# Nanobody variants against Testis specific 10

The nanobody described here covers a largely helical surface of Testis specific 10, a protein from Boreoeutheria. Along this surface, aromatic and other nonpolar side chains lie among acidic residues and arginines. All structures and outcomes below are computed predictions, with no binding measurements behind them.

Target sequence (possibly one domain of the protein): MIKSTSEGPRRLSPSSRGTNCDVELLKTRDREELKDMLEKYERHLAEIQDNIKILTSERDKTFLLYEQAQEEIARLRREMMKSCKSPKSTTAHAILRPVETERDTAFTDLRRMTIERDSLRERLKV

Starting nanobody: EVQLVESGGGVVQPGGSLRLSCVASRIDFRIISMAWYRQTPGNQRDWLATIISNGDTIYADSVKGRFTVSRDNAKNTVYLQMNSLRPEDTALYYCRDKNWGYWGQGTLVTVSS

Backbone model:
């Protein structure tokens, strides 16, 4: 790291002040700074890992919501056909639209959370 | 009522590939969402992948990167391309119409030496 000419000047006077002592003090400072940087880096990695866990849990919950909405839509469509109501009637549309909106929102959220989580996972693989 | 027919199953060695097909009839395929599942004896059906009408997809973590779902609306068909197959992928594979909730009969995939 530091250039080290073991044979200092046989010259006289003020070689670099605090020559070897200054070098050892600087090496000590560099080690402390490196330790501080490593601790910050380890905390940052831990934060990324925690975020991956949170996103995975929220993704799993959102998947359940998406699946529940899909099942409800399918159930409603089958019930409407049994009662001879058209799926395109005003009443059918009013019943289906809220659940279809919930399903579509959940799907969009699910894709967004998956993309975000996978991006964080790639950062850890470096 | 919707009818779904899976095909393309068979026996393949580990590391191999298969493409499954699911042909849907009696439905406007262009507007429906389709999903693939698999089932081993004694277990519930496990979700693998979903493709919605606009082609957007989402995958279970267990198959992401190895399996690809796609659709061909002109043929009323959804596909599951399975690569890098492992013995634990041995199962009965089902497609499902998510808009009406109907299932196909399944196609068997066996991954063994």

Residues are numbered sequentially along each chain, not by an antibody scheme.

In the starting model, the binder's CDR2 residues I52, D56 and I58 gather around target F107, and the backbone of T57 hydrogen bonds to target R111. In CDR3, R96 and K98 form salt bridges with target E71 and E67, respectively, while W100 lies against target R77 and M81. From the framework, W47 meets target F63, and D61 and K64 pair with target R117 and D118.

All changes are in the binder. Each variant is made from, and compared with, the best design so far, called the template.

## D56R/K98L/N99T

D56R/K98L/N99T is predicted to bind far more weakly than the starting design. No reliable pose emerges, so only the old contacts can guide an explanation. In CDR3, leucine cannot replace the salt bridge from K98 to target E67, and threonine alters a position whose backbone bonds to target R77. In CDR2, R56 would put a positive charge beside target R111. Any of these could contribute, and the starting design remains the template.

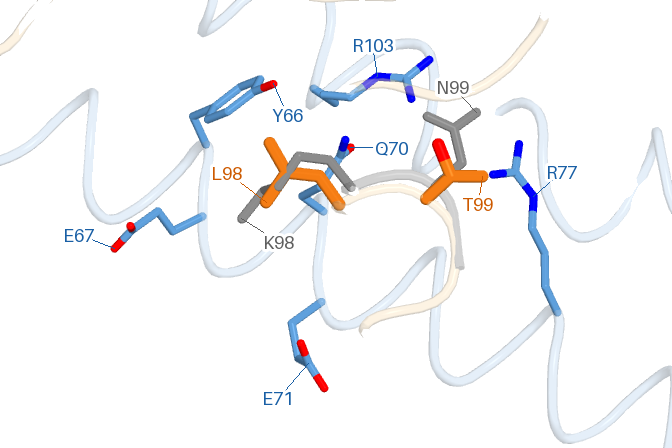
K98L and N99T near target E67, Q70, E71 and R77, with old side chains in gray, new ones in orange and target residues in blue. In every panel, a dashed line is a polar contact in that particular model; the text counts only contacts that most of the models share.

## I31T/D56A/W100Y

I31T/D56A/W100Y is predicted to bind more tightly. Position 31 in CDR1 has no consistent target contact before or after. A56 rests against target F107 and R111 as the aspartate did, and an uncharged methyl group may suit the phenylalanine ring better. Y100 preserves tryptophan's packing with target R77 and M81 and its backbone hydrogen bond to target R78. With the contacts so similar, this variant cannot show which change matters. All three enter the template.

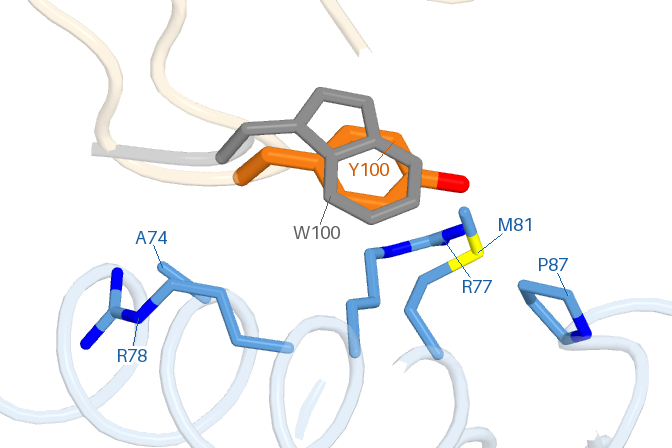
W100Y beside target A74, R77, R78, M81 and P87.

## D28N/Y100E/Y102L

A large predicted destabilization of the complex follows from D28N/Y100E/Y102L, and the binder's placement becomes uncertain. In the template, D28 in CDR1 has no lasting contact and Y102 in CDR3 only grazes target R78. Losing the Y100 ring is therefore the likeliest cause, though it is not isolated. Glutamate could in principle pair with the nearby arginines, but it offers little nonpolar surface to target M81. The template stays.

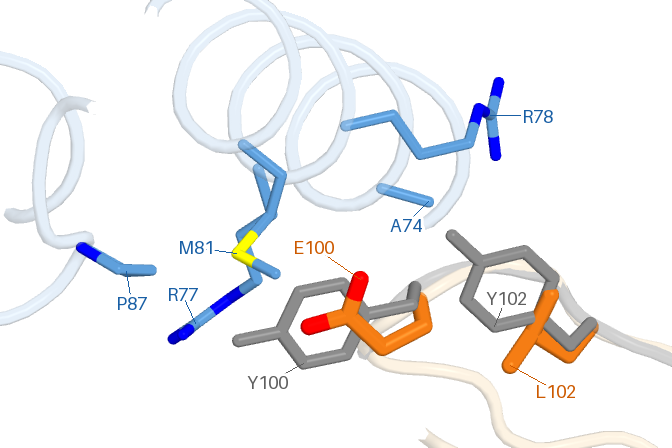
Y100E and Y102L, with the variant overlaid on the earlier design's pose, near target R77, R78 and M81.

## Y100W

Restoring tryptophan with Y100W is predicted to be deleterious. W100 keeps the contacts with target R77, R78 and M81 and also reaches target P87, while the binder's N99 gains a backbone hydrogen bond to target R77. These added contacts do not explain the loss. Because the change stands alone, it does show a preference for tyrosine here, and suggests that W100Y contributed to the earlier gain. Y100 is retained.

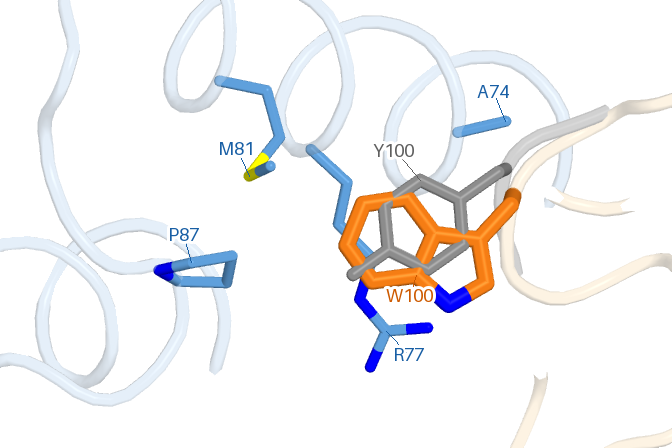
Y100W alongside target A74, R77, M81 and P87.

## D28S

D28S is predicted to be neutral. Neither aspartate nor serine at this CDR1 position holds a contact with the target, so removing the charge appears to cost nothing. The template keeps D28.

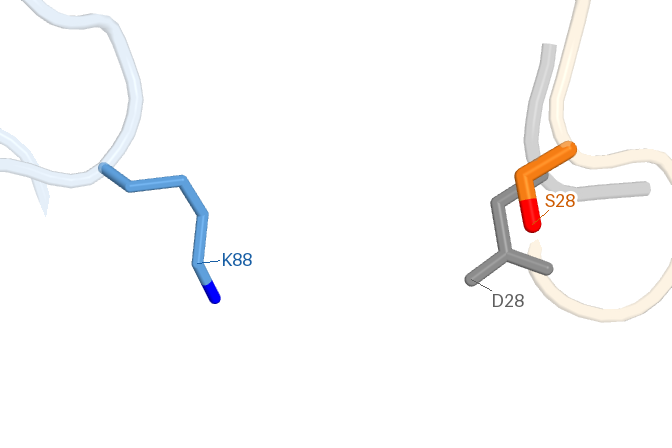
D28S shown with target K88.

## I58L/R96W/K98A

With I58L/R96W/K98A, predicted binding is about unchanged. L58 in CDR2 still meets target F107 and L110 but loses isoleucine's contact with target R111. In CDR3, the salt bridges to target E71 and E67 both disappear. W96 instead lies against target Q70, and A98 only brushes target Q70 and A74.

The tryptophan packing may offset the lost ion pairs, or those pairs may be worth little in this template, since exposed charges also interact well with water. The changes are not adopted.

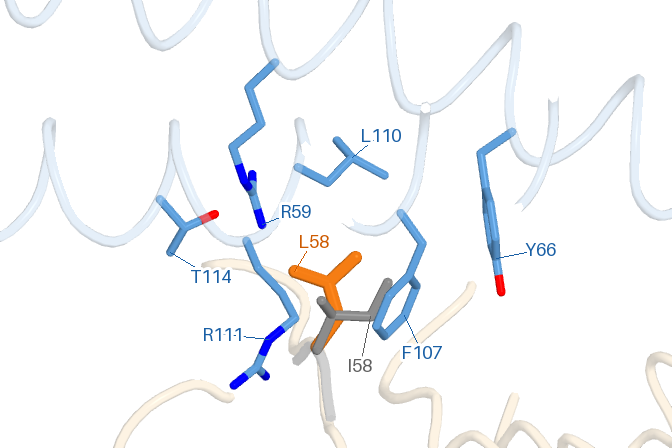
I58L among target residues including Y66, F107, L110 and R111.

## G101P

G101P is predicted to destabilize the complex severely, leaving no dependable pose. G101 in CDR3 makes only light contact with target A74 and R78, so the cause is probably its backbone or the space around it. Proline restricts backbone angles, removes an amide hydrogen and adds a ring directly after Y100, which could displace that residue from the target. Glycine stays.

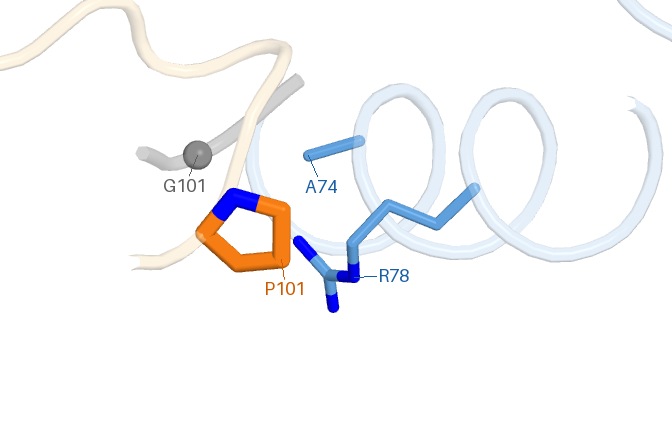
G101P near target A74 and R78, with the variant superimposed on the earlier design's pose.

## S33T

S33T is predicted to stabilize the complex. Serine at this CDR1 position just reaches target Q70, whereas threonine lightly touches target Y66 as well. The binder's K98 also gains a backbone hydrogen bond to target Q70 and a salt bridge to target E71. Threonine keeps the hydroxyl and adds a methyl group, which may fill a small gap and help seat CDR3. T33 joins the template.

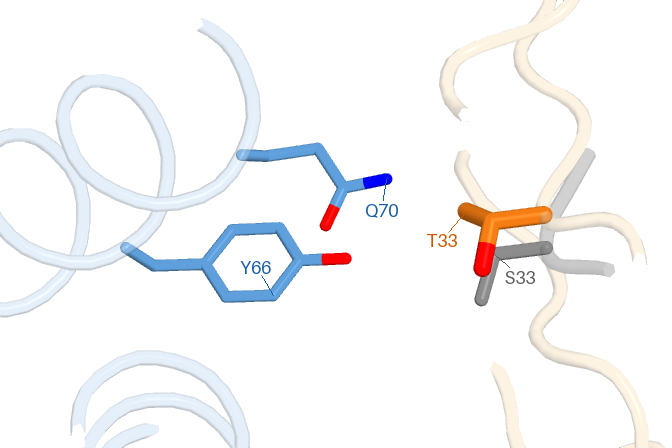
S33T next to target Y66 and Q70.

## A56Y/T57W/R96V

A56Y/T57W/R96V is predicted to bind more weakly. The larger CDR2 residues find no new partners: Y56 meets target F107 and R111 as alanine did, and W57 keeps the same backbone bond to target R111. V96 loses touch with the target, and neither it nor K98 now pairs with target E71. A hydrogen bond from framework Y37 to target E67 appears. Losing the E71 pairing without replacement packing may explain the result, though the added bulk could also matter. The template is unchanged.

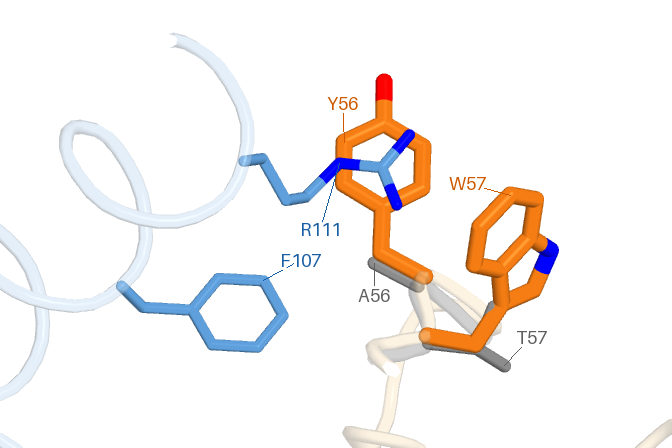
A56Y and T57W by target F107 and R111.

## D28K/T57Y/N99Y

The combination D28K/T57Y/N99Y is predicted to be deleterious. K28 loses the faint contact that D28 makes with target K88 in this template and would face it with a like charge. Y57 retains the backbone bond to target R111. Y99 still lies along target R77, but bonds to it through the backbone, in place of asparagine's hydrogen bond. Elsewhere, binder Y37 bonds to target E67 and binder Y100 packs against target R78. The contacts reveal no clear cause, and none of the changes is kept.

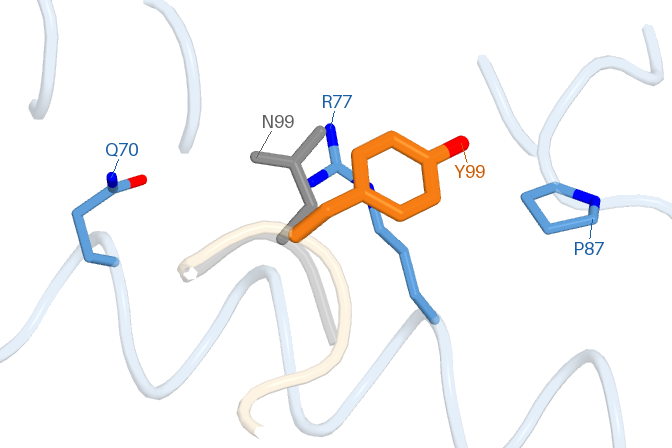
N99Y with target Q70, R77 and P87.

## A56W/I58P/Y59D

A56W/I58P/Y59D, all in CDR2, is predicted to bind much more weakly, and the pose shifts. I58 lies against target F63, Y66, F107, L110 and R111 in the template, and proline keeps none of these contacts. W56 meets target F107 and L110 instead of F107 and R111, while D59, like the tyrosine, only skims target R59.

The backbone bond from T57 to target R111, the salt bridge from K64 to target D118 and the packing of N99 against target R77 are lost. Gains in CDR3, an N99 backbone bond to target R77 and Y102 packing with target R78, do not compensate. Removing isoleucine from its largely nonpolar site is the most plausible cause, although it is not tested alone. The template stands.

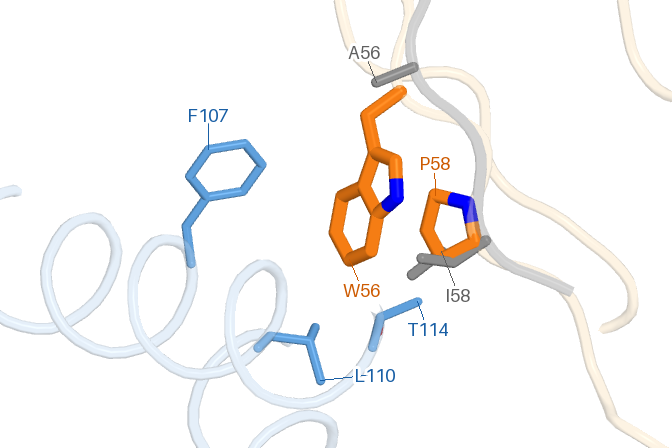
A56W and I58P near target F107, L110 and T114, with the old binder overlaid on the new pose.

## S53G

S53G leaves predicted binding essentially where it was. This CDR2 position makes no persistent target contact as serine or glycine. The binder's N99 picks up a hydrogen bond to target Q70, with no evident benefit. The template keeps serine.

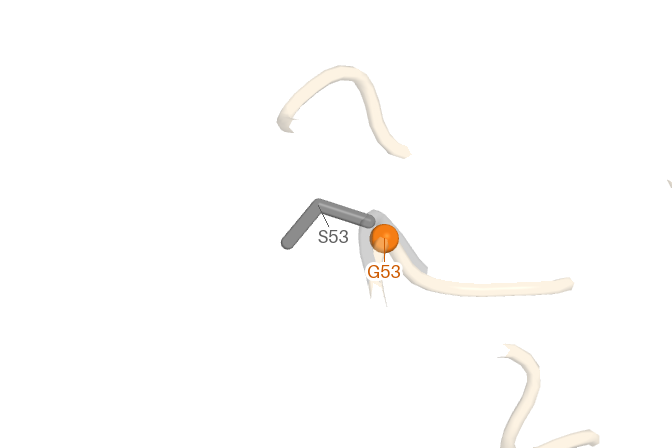
S53G, with no target residue close enough to be drawn.

## D28S in the T33 template

In the template carrying T33, D28S is again predicted to be neutral. Serine gives up aspartate's marginal contact with target K88, which suggests that this contact adds little. D28 remains.

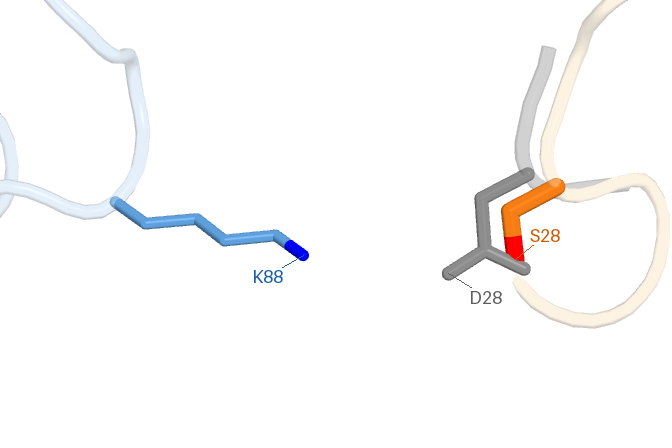
D28S and target K88.

## I52L

I52L is predicted to destabilize the complex. Leucine still meets target F107, but its CDR2 neighbors suffer: T57 loses its backbone bond to target R111, and I58 no longer packs against that arginine. N99 gains a backbone bond to target R77. The two isomers differ in where they branch, so isoleucine's shape probably helps hold CDR2 in position against the helix. I52 is retained.

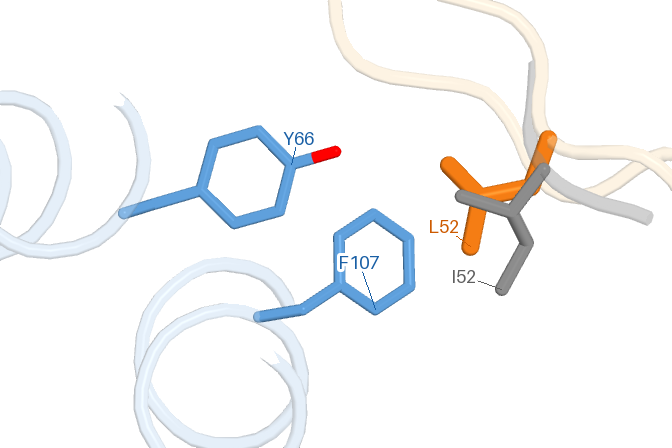
I52L beside target Y66 and F107.

## I32S/S53G/N99D

Tighter binding is predicted for I32S/S53G/N99D. Positions 32 in CDR1 and 53 in CDR2 stay clear of the target. D99 remains against target R77 but hydrogen bonds to target Q70 instead of R77. T33 now packs against target Q70, and the binder's R26 comes near target R77, a like charge.

A negative charge beside R77 is chemically reasonable, and I32S might let CDR1 settle differently. S53G was neutral alone, which points toward the other two changes without separating them. All three are carried into the template.

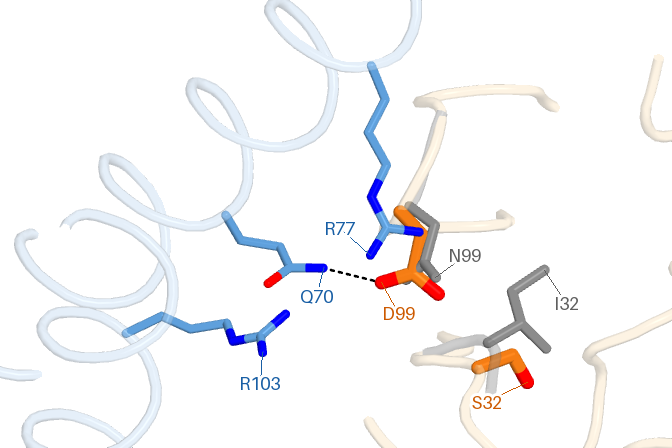
N99D and I32S with target Q70, R77 and R103.

## A56F/R96Y/Y100F

A56F/R96Y/Y100F is predicted to be strongly deleterious. F56 and F100 keep their predecessors' contacts, but Y96 loses the salt bridge to target E71 and finds no other partner. T33 no longer packs against target Q70, I58 parts from target Y66, and the T57 backbone bond to target R111 breaks. D99 does gain a salt bridge with target R77. These scattered losses suggest that added bulk at 56 or 96 unsettles the fit. The template is kept.

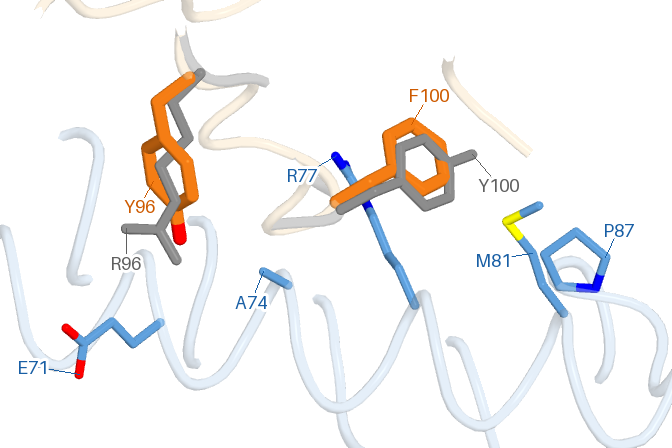
Y100F and R96Y near target E71, A74, R77 and M81.

## K98H

K98H is predicted to bind far more weakly. Histidine still packs against and hydrogen bonds to target Q70, but it is shorter and mostly uncharged, and the salt bridges to target E67 and E71 vanish. T33 packing and the D99 hydrogen bond with target Q70 are also lost, as is the contact between I58 and target Y66. Y102 gains packing with target R78.

K98A was tolerated alongside I58L and R96W in an earlier template, so lost charge may not be the whole explanation. The rigid ring may also disturb the arrangement around target Q70. Lysine stays.

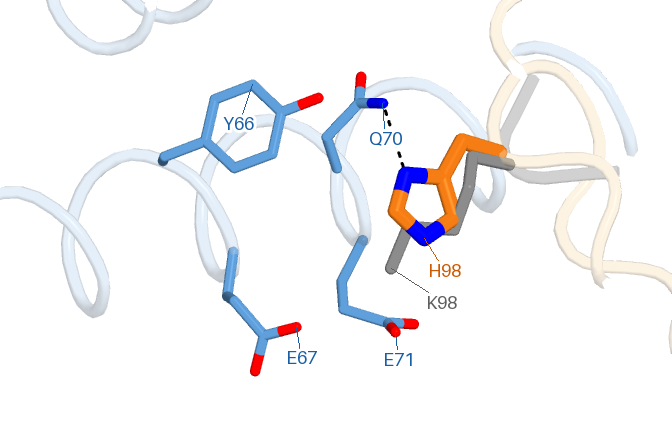
K98H among target Y66, E67, Q70 and E71.

## Y59R/Y100F/Y102F

Y59R/Y100F/Y102F is predicted to have little net effect. Binder position 59 has no stable contact either way, F100 reproduces tyrosine's contacts, and F102 gives up slight contact with target R78 and M81. Binder D28 and D99 gain salt bridges with target K88 and R77, respectively, and R26 leaves the vicinity of target R77.

Unless these gains mask a cost, the Y100 hydroxyl is dispensable, which would put the loss in A56F/R96Y/Y100F mainly on its other changes. The template is unchanged.

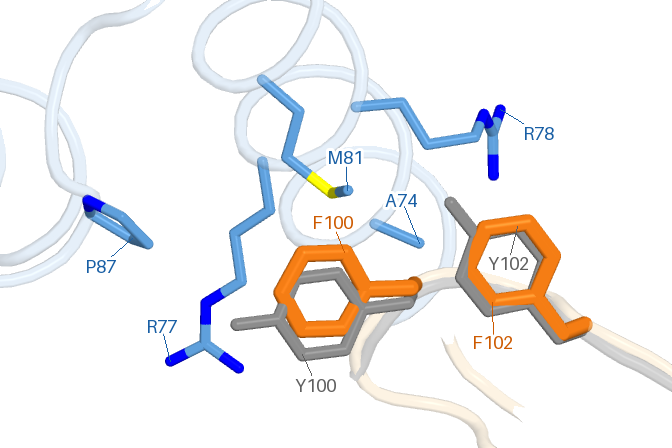
Y100F and Y102F beside target R77, R78, M81 and P87.

## The resulting design

The best design overall carries I31T/I32S/S33T/S53G/D56A/N99D/W100Y. Its interface is modelled with confidence, and it is predicted to bind far more tightly than the starting nanobody.

Final sequence: EVQLVESGGGVVQPGGSLRLSCVASRIDFRTSTMAWYRQTPGNQRDWLATIIGNGATIYADSVKGRFTVSRDNAKNTVYLQMNSLRPEDTALYYCRDKDYGYWGQGTLVTVSS

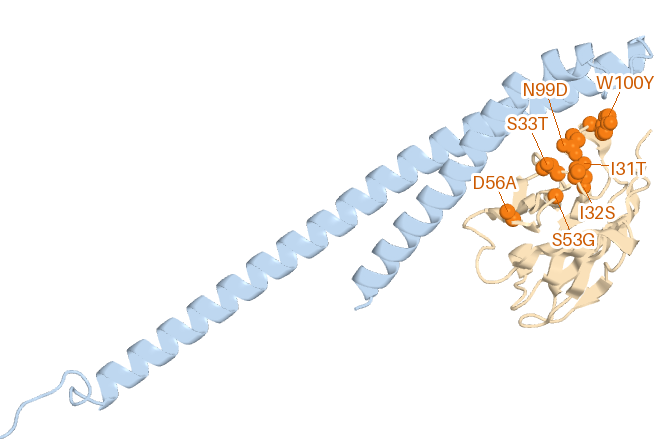
The whole final complex, with the target in pale blue, the binder in pale orange and side chains that differ from the start as orange spheres.

## What this target wants from a binder

Around target F107, L110 and R111, the predictions favor compact nonpolar side chains in CDR2: isoleucine at 52 and 58 and alanine at 56, with the backbone of 57 placed to bond to R111. Leucine is disfavored at 52 but tolerated at 58 in one combination. Framework W47, D61 and K64 support this region through target F63, R117 and D118, though none was varied.

Around target E67, Q70 and E71, the favored binder residues are threonine at 33, arginine at 96 and lysine at 98. Giving up the basic pair is predicted to be neutral only in the variant where W96 supplies new packing.

At target R77 and M81, the predictions favor a single aromatic ring at binder position 100, followed by glycine. Tyrosine beats tryptophan, and phenylalanine appears acceptable. Aspartate at 99 belongs to the best design, although its own contribution is unresolved.

The clearest things to avoid are proline at 101 and histidine at 98. Proline at 58, glutamate at 100 and large residues at 56 or 57 occur only in combinations predicted to bind more weakly. Serine at 28 and glycine at 53 make little predicted difference on their own.